Mutations in a minibinder against a DUF1878 family protein

The target is a DUF1878 family protein from Gammaproteobacteria.

Target sequence: MNDIKDEIKKIKYQLSVIAECIDYEKNPIPSLILYLDWGDDELNKAHDIFELFETKLEKNEDISWGEFEGMFQKELNIGYQRLKSIVLSFYRNHQWISVCIAYAKANECMEFHIITKNN

Starting binder sequence: PSRFSEETKEEVRRILRKAIRRANEEVRKLIEELKIKISSGGGVDADELLAIIELMIRYADDERVKEELEELDAIVRAARA

Modelled complex:
Amino acid sequence: MNDIKDEIKKIKYQLSVIAECIDYEKNPIPSLILYLDWGDDELNKAHDIFELFETKLEKNEDISWGEFEGMFQKELNIGYQRLKSIVLSFYRNHQWISVCIAYAKANECMEFHIITKNN
Amino acid sequence: PSRFSEETKEEVRRILRKAIRRANEEVRKLIEELKIKISSGGGVDADELLAIIELMIRYADDERVKEELEELDAIVRAARA
């Protein structure tokens, strides 16, 4: 009998109950972490990708948004729909704003209207 | 307005990238504002930057973020002189 496995299952259930109580508009990144089942390593990888592209923008390098999307797919197994949620969440959290704006302008969609109408 | 070297601007940007990951909401907003001011052309108002940095230190609740912001304060003060 694996008591540790049973305790992990119980903890995950309790976390899902707590997640339903979180206001995602006020806490976009905590909500994102719970939604994607992320730990510290996954969040740091996302930060690293955004930071890399922020440095590219600051140096006026040509941006490949295909490369940006590809890094999320390769390193985090994140597809386009979840990537849109990640971009929106960082924008609402006041992080990596220049990358969020640039991506939203290059990949217009209804979800990004809050970004593009103000920028 | 002060003229900061590209090396100084890059050091400022490096610290801001480090701090933004653990900063609270008020500090994150100020970090993003400061990033914009550093990236703009022309002279940078060092006194305005220092005012923003001092507000960030006041609002910060994470000790590592405070240490990073104090380092930032020192860099901008040195560049102003």

Every structure and every effect on binding described here is a computed prediction, not a measurement.

The first step puts lysine in place of Arg28 and arginine in place of both Glu32 and Lys35, all in the binder's second helix, and is predicted to bind far worse. In the parent, Arg28 hydrogen-bonds to target Asn93, Glu32 hydrogen-bonds to the backbone of target Trp96, and Lys35 forms a salt bridge with target Glu54. The variant has no reliable modelled placement, and the loss cannot be assigned to any one mutation.

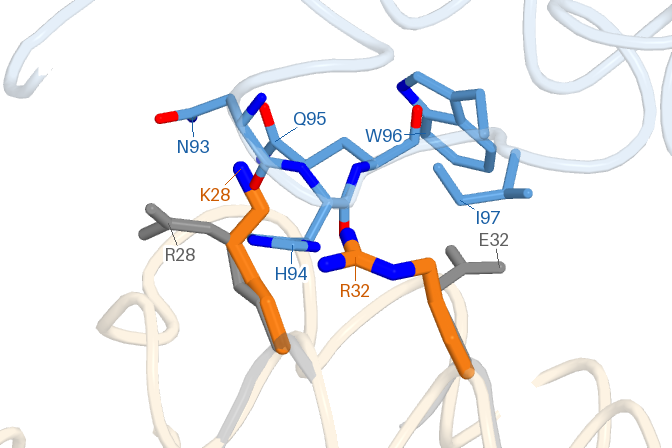
Lysine in place of Arg28 and arginine in place of Glu32, overlaid on the parent's pose near target Asn93 to Ile97, with old side chains gray, new ones orange and target residues blue. The close-ups each come from a single predicted structure, whose polar contacts are dashed; the description keeps to bonds found in a majority of the models.

Isoleucine in place of Arg28, with nothing else changed, greatly impairs predicted binding. The arginine lies against target Gln95 and hydrogen-bonds to both the side chain and backbone of Asn93. A short hydrocarbon side chain cannot supply those bonds, which may be why the binder no longer docks convincingly.

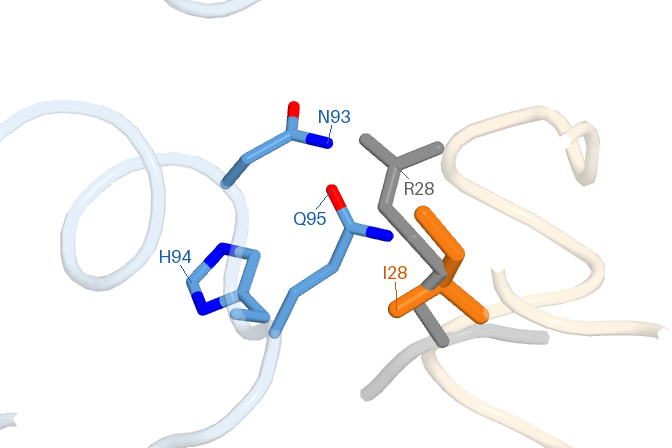
Isoleucine in place of Arg28, with target Asn93, His94 and Gln95.

Aspartate in place of Glu32 is computed to be unfavorable. The shorter side chain is no longer close to the like charge of target Glu54, but it loses the hydrogen bond to the Trp96 backbone and only grazes Ile97, suggesting that it lacks the reach. The salt bridge between binder Arg13 and target Glu58 also disappears.

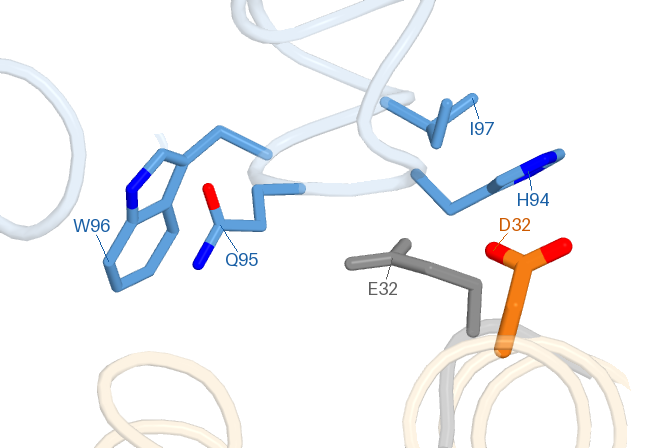
Aspartate in place of Glu32, with target His94 to Ile97.

With glutamate in place of Arg13 in the first helix and arginine in place of Lys29 in the second, the modelled interface deteriorates. Arg29 gains a hydrogen bond to target His94, but position 13 trades its salt bridge with target Glu58 for a like-charge pairing, and binder Glu32 loses its bond to Trp96. Repulsion is a plausible cause, though neither mutation is tested alone.

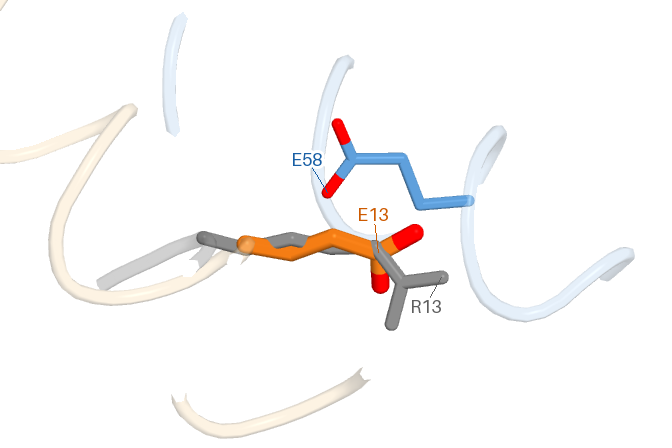
Glutamate in place of Arg13, with target Glu58.

Tryptophan in place of Arg28 yields a much poorer predicted binder, with no dependable pose. The indole ring is large and can donate a hydrogen bond, but it is rigid and uncharged. Together with the isoleucine result, this suggests that hydrophobic bulk cannot stand in for arginine's flexible, polar reach to target Asn93.

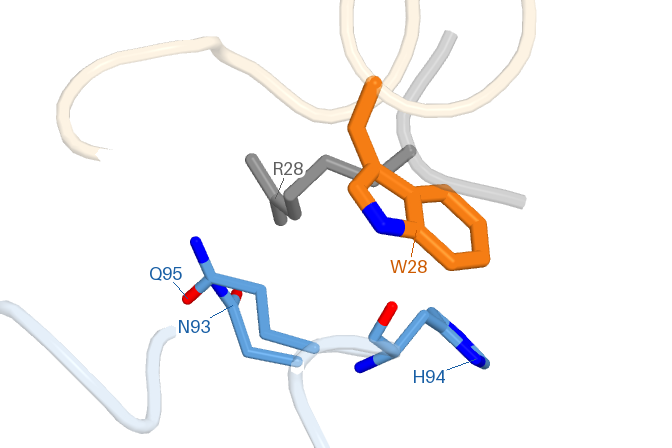
Tryptophan in place of Arg28, with target Asn93, His94 and Gln95.

The next step combines tyrosine in place of Arg17 with serine in place of Arg28, and is computed to be highly unfavorable. In the parent, Arg17 extends from the first helix across target Glu51, Thr55 and Trp96. The variant's position is too uncertain to show what tyrosine does there, and losing Arg28 could by itself account for the result.

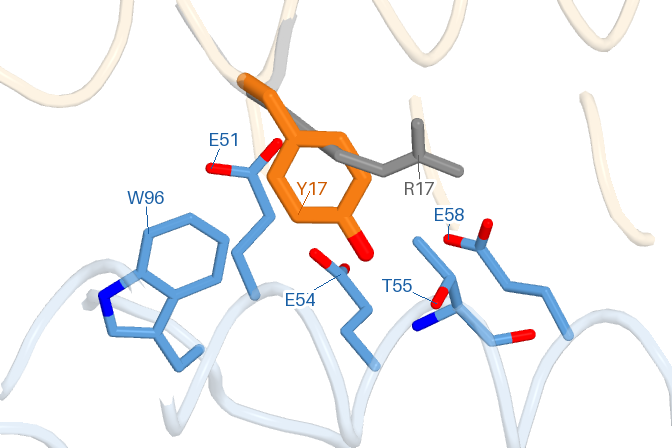
Tyrosine in place of Arg17, overlaid on the parent's pose, with target Glu51, Glu54, Thr55, Glu58 and Trp96.

Asparagine in place of Lys29 is predicted to bind far worse. Lysine rests against target His94, whereas the short, polar asparagine hardly reaches it. Binder Arg13 also loses its salt bridge to Glu58, and Glu32 its hydrogen bond to Trp96. The hydrocarbon part of lysine may therefore help seat the binder on the histidine ring.

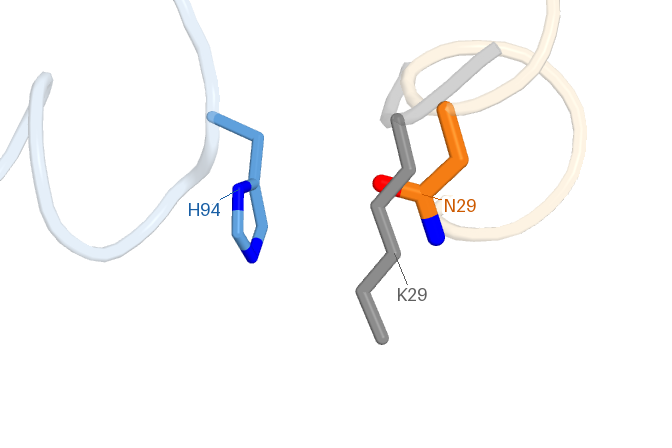
Asparagine in place of Lys29, with target His94.

Glutamate in place of Arg21, together with glutamine in place of Arg28, is predicted to impair binding severely. The parent's Arg21, in the first helix, packs against target His47 and forms salt bridges with Asp48 and Glu51, so glutamate would bring negative charge to an acidic patch. However, no trustworthy pose emerges, and this effect cannot be separated from the loss of Arg28.

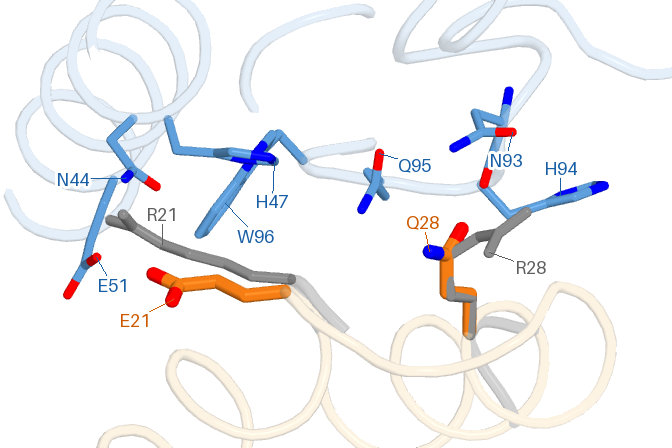
Glutamate in place of Arg21 and glutamine in place of Arg28, overlaid on the parent's pose, with target residues including His47, Glu51 and Asn93.

Methionine in place of Glu32 gives a poorer predicted binder. It keeps the packing on target Ile97 and removes the negative charge near Glu54, but the hydrogen bond to the Trp96 backbone is lost, as is the salt bridge from binder Arg13. As with aspartate, relieving the repulsion apparently does not make up for the missing polar contacts.

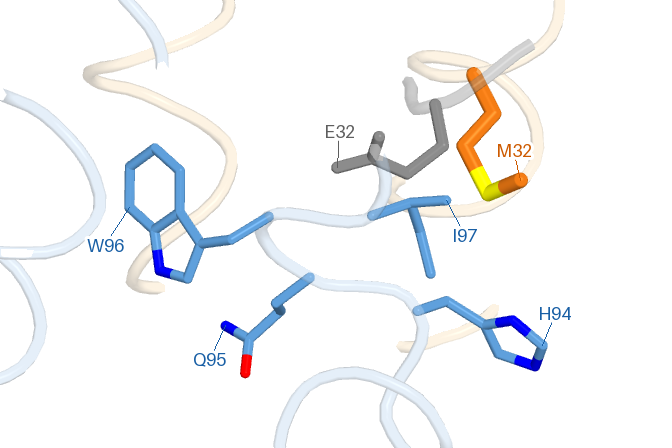
Methionine in place of Glu32, with target His94 to Ile97.

Isoleucine in place of Lys29 is predicted to improve binding, and this variant becomes the parent. Isoleucine still packs against target His94, and binder Glu32 gains contact with Gln95. Set beside the asparagine result, this suggests that position 29 contributes through nonpolar contact with the ring and does not need a charge.

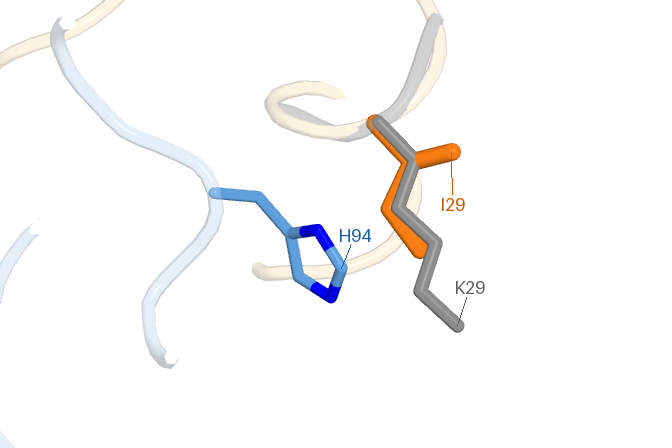
Isoleucine in place of Lys29, with target His94.

Serine in place of Arg21, phenylalanine in place of Ile29 and arginine in place of Lys35 together make a far poorer predicted binder, one that cannot be placed with confidence. Serine cannot reproduce the salt bridges to target Asp48 and Glu51, and phenylalanine may fit His94 less well than isoleucine, but the individual effects are unresolved.

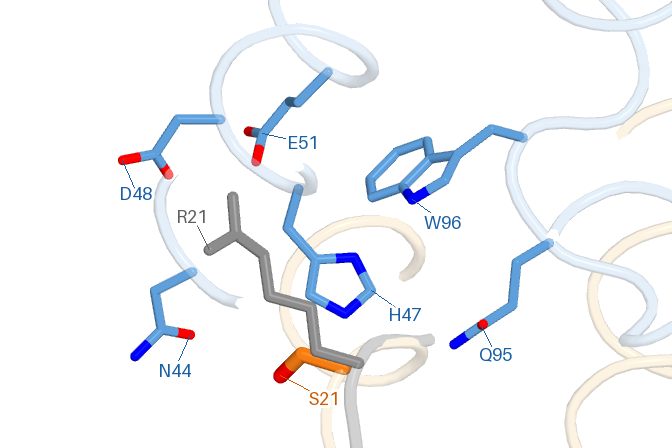
Serine in place of Arg21, overlaid on the parent's pose, with target residues including His47, Asp48 and Glu51.

With tyrosine in place of Ile20, threonine in place of Arg21 and histidine in place of Ile29, the modelled interface deteriorates sharply. In the parent, Ile20 packs against target Gln95 and Trp96 and hydrogen-bonds to Gln95 through its backbone. Tyrosine might crowd that site, while threonine gives up the Arg21 salt bridges and histidine alters the contact with His94. Without a credible pose, these explanations remain conjectures.

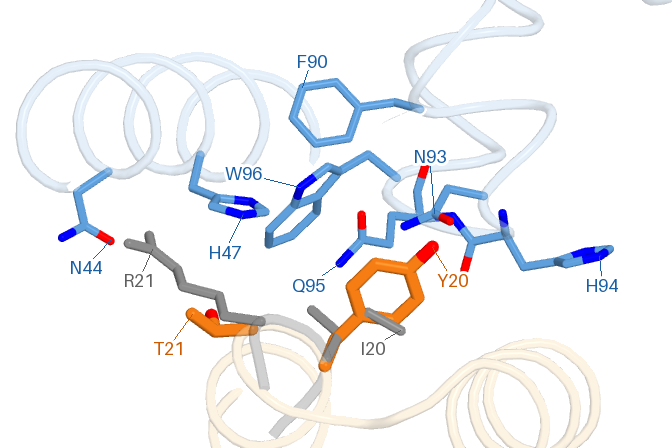
Tyrosine in place of Ile20 and threonine in place of Arg21, overlaid on the parent's pose, with target residues including His47, Gln95 and Trp96.

Aspartate in place of Glu68 leaves predicted binding essentially unchanged, and the mutation is not kept. Neither residue makes a persistent target contact from this position in the fourth helix, and the charge is conserved.

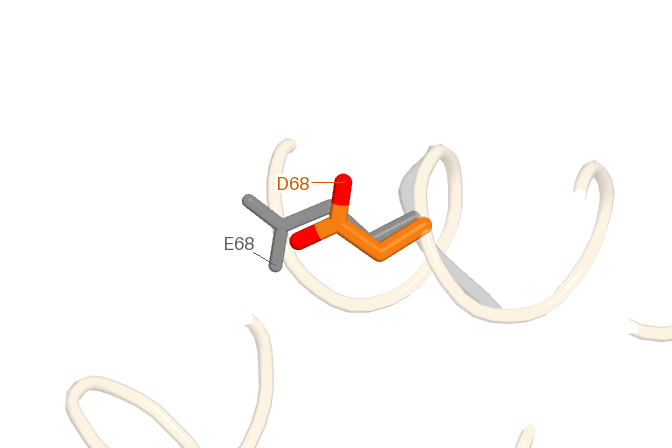
Aspartate in place of Glu68, with no target residue near enough to be drawn.

The following step puts arginine in place of Ser39 in a loop, arginine in place of the binder's own Glu54 in the third helix, and isoleucine in place of Leu72 in the fourth. The result is a better predicted binder, and all three mutations are carried forward. None of these positions contacts the target consistently before or after, so the contacts do not explain the gain. Added positive charge might suit the acidic target surface, but that idea is untested.

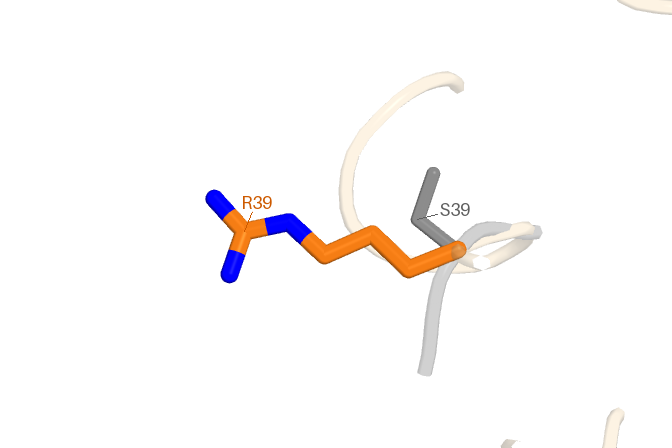
Arginine in place of Ser39, with no target residue near enough to be drawn.

Isoleucine in place of Arg17 is computed to be strongly unfavorable. In the current parent, Arg17 forms salt bridges with target Glu51 and Glu58 and packs against Glu51, Glu54, Thr55 and Trp96. Isoleucine retains only the packing on Glu51 and Trp96, and a new salt bridge from binder Arg39 to Glu58 does not compensate. This acidic stretch appears to call for a long, positively charged side chain.

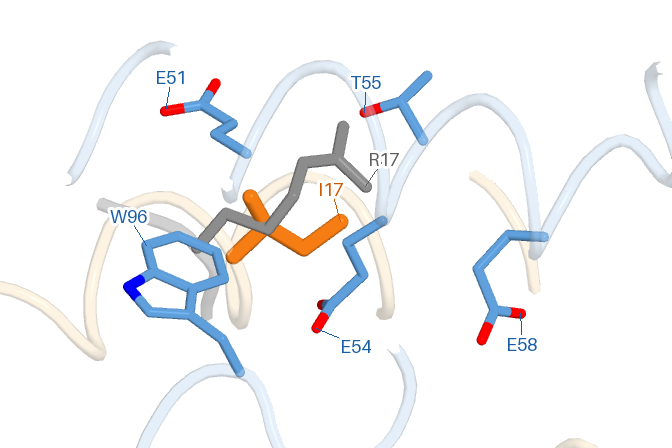
Isoleucine in place of Arg17, with target Glu51, Glu54, Thr55, Glu58 and Trp96.

With asparagine in place of Glu32 and proline in place of Ser40, the modelled interface improves, and both mutations are kept. Asn32 removes the negative charge near target Glu54, still packs on Ile97, and hydrogen-bonds to the backbone of His94 instead of Trp96. Binder Glu25 also gains packing on His94, while loop position 40 only brushes target Glu58 before and after. Unlike aspartate and methionine, asparagine keeps a bond to the target backbone, which may matter, but its effect is not isolated from that of proline.

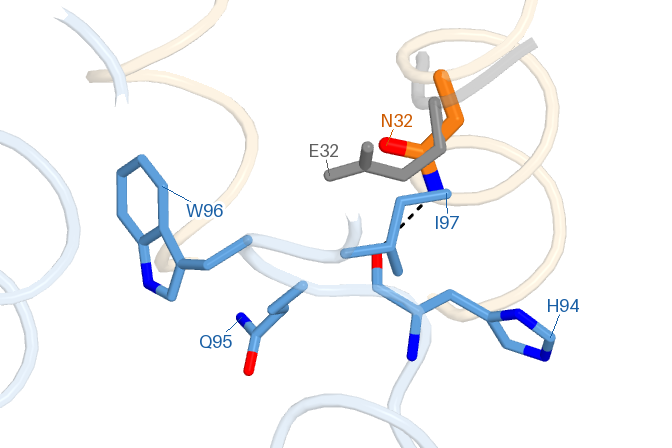
Asparagine in place of Glu32, with target His94 to Ile97.

This variant is the best design overall. It carries Ile29, Asn32, Arg39, Pro40, Arg54 and Ile72, has a confidently modelled interface, and is predicted to bind far better than the starting design.

Final binder sequence: PSRFSEETKEEVRRILRKAIRRANEEVRILINELKIKIRPGGGVDADELLAIIRLMIRYADDERVKEELEEIDAIVRAARA

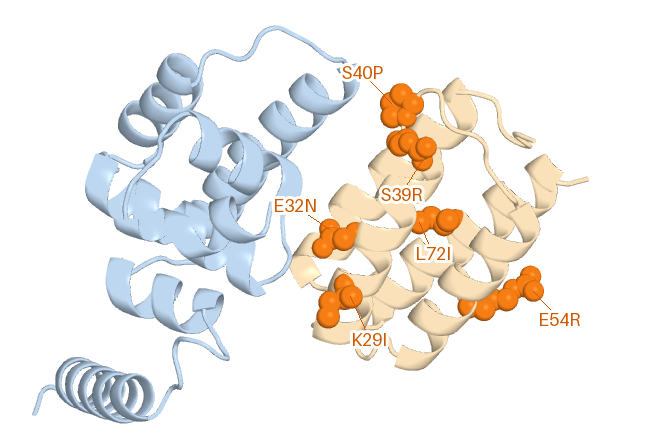
The whole final complex, with the target pale blue, the binder pale orange and side chains that differ from the start as orange spheres.

The predictions favor a binder that meets the target's acidic helical surface with long, positive side chains: Arg17 for Glu51 and Glu58, Arg21 for Asp48 and Glu51, Arg13 for Glu58, and Lys35 for Glu54. Of these, only Arg17 is supported by a single mutation, since the others are changed only in combinations.

At the target loop from Asn93 to Trp96, the predictions favor arginine at binder position 28 for its hydrogen bonds to Asn93, and isoleucine at position 29 for its packing on His94. The best design also keeps Ile20 against Gln95 and Trp96, and position 32 appears to prefer a polar side chain that bonds to the loop's backbone while touching Ile97. The predictions argue against replacing Arg28, putting a short hydrophobic residue at position 17 or a short polar one at position 29, using aspartate or methionine at position 32, and, less certainly, reversing the charge at position 13 or 21.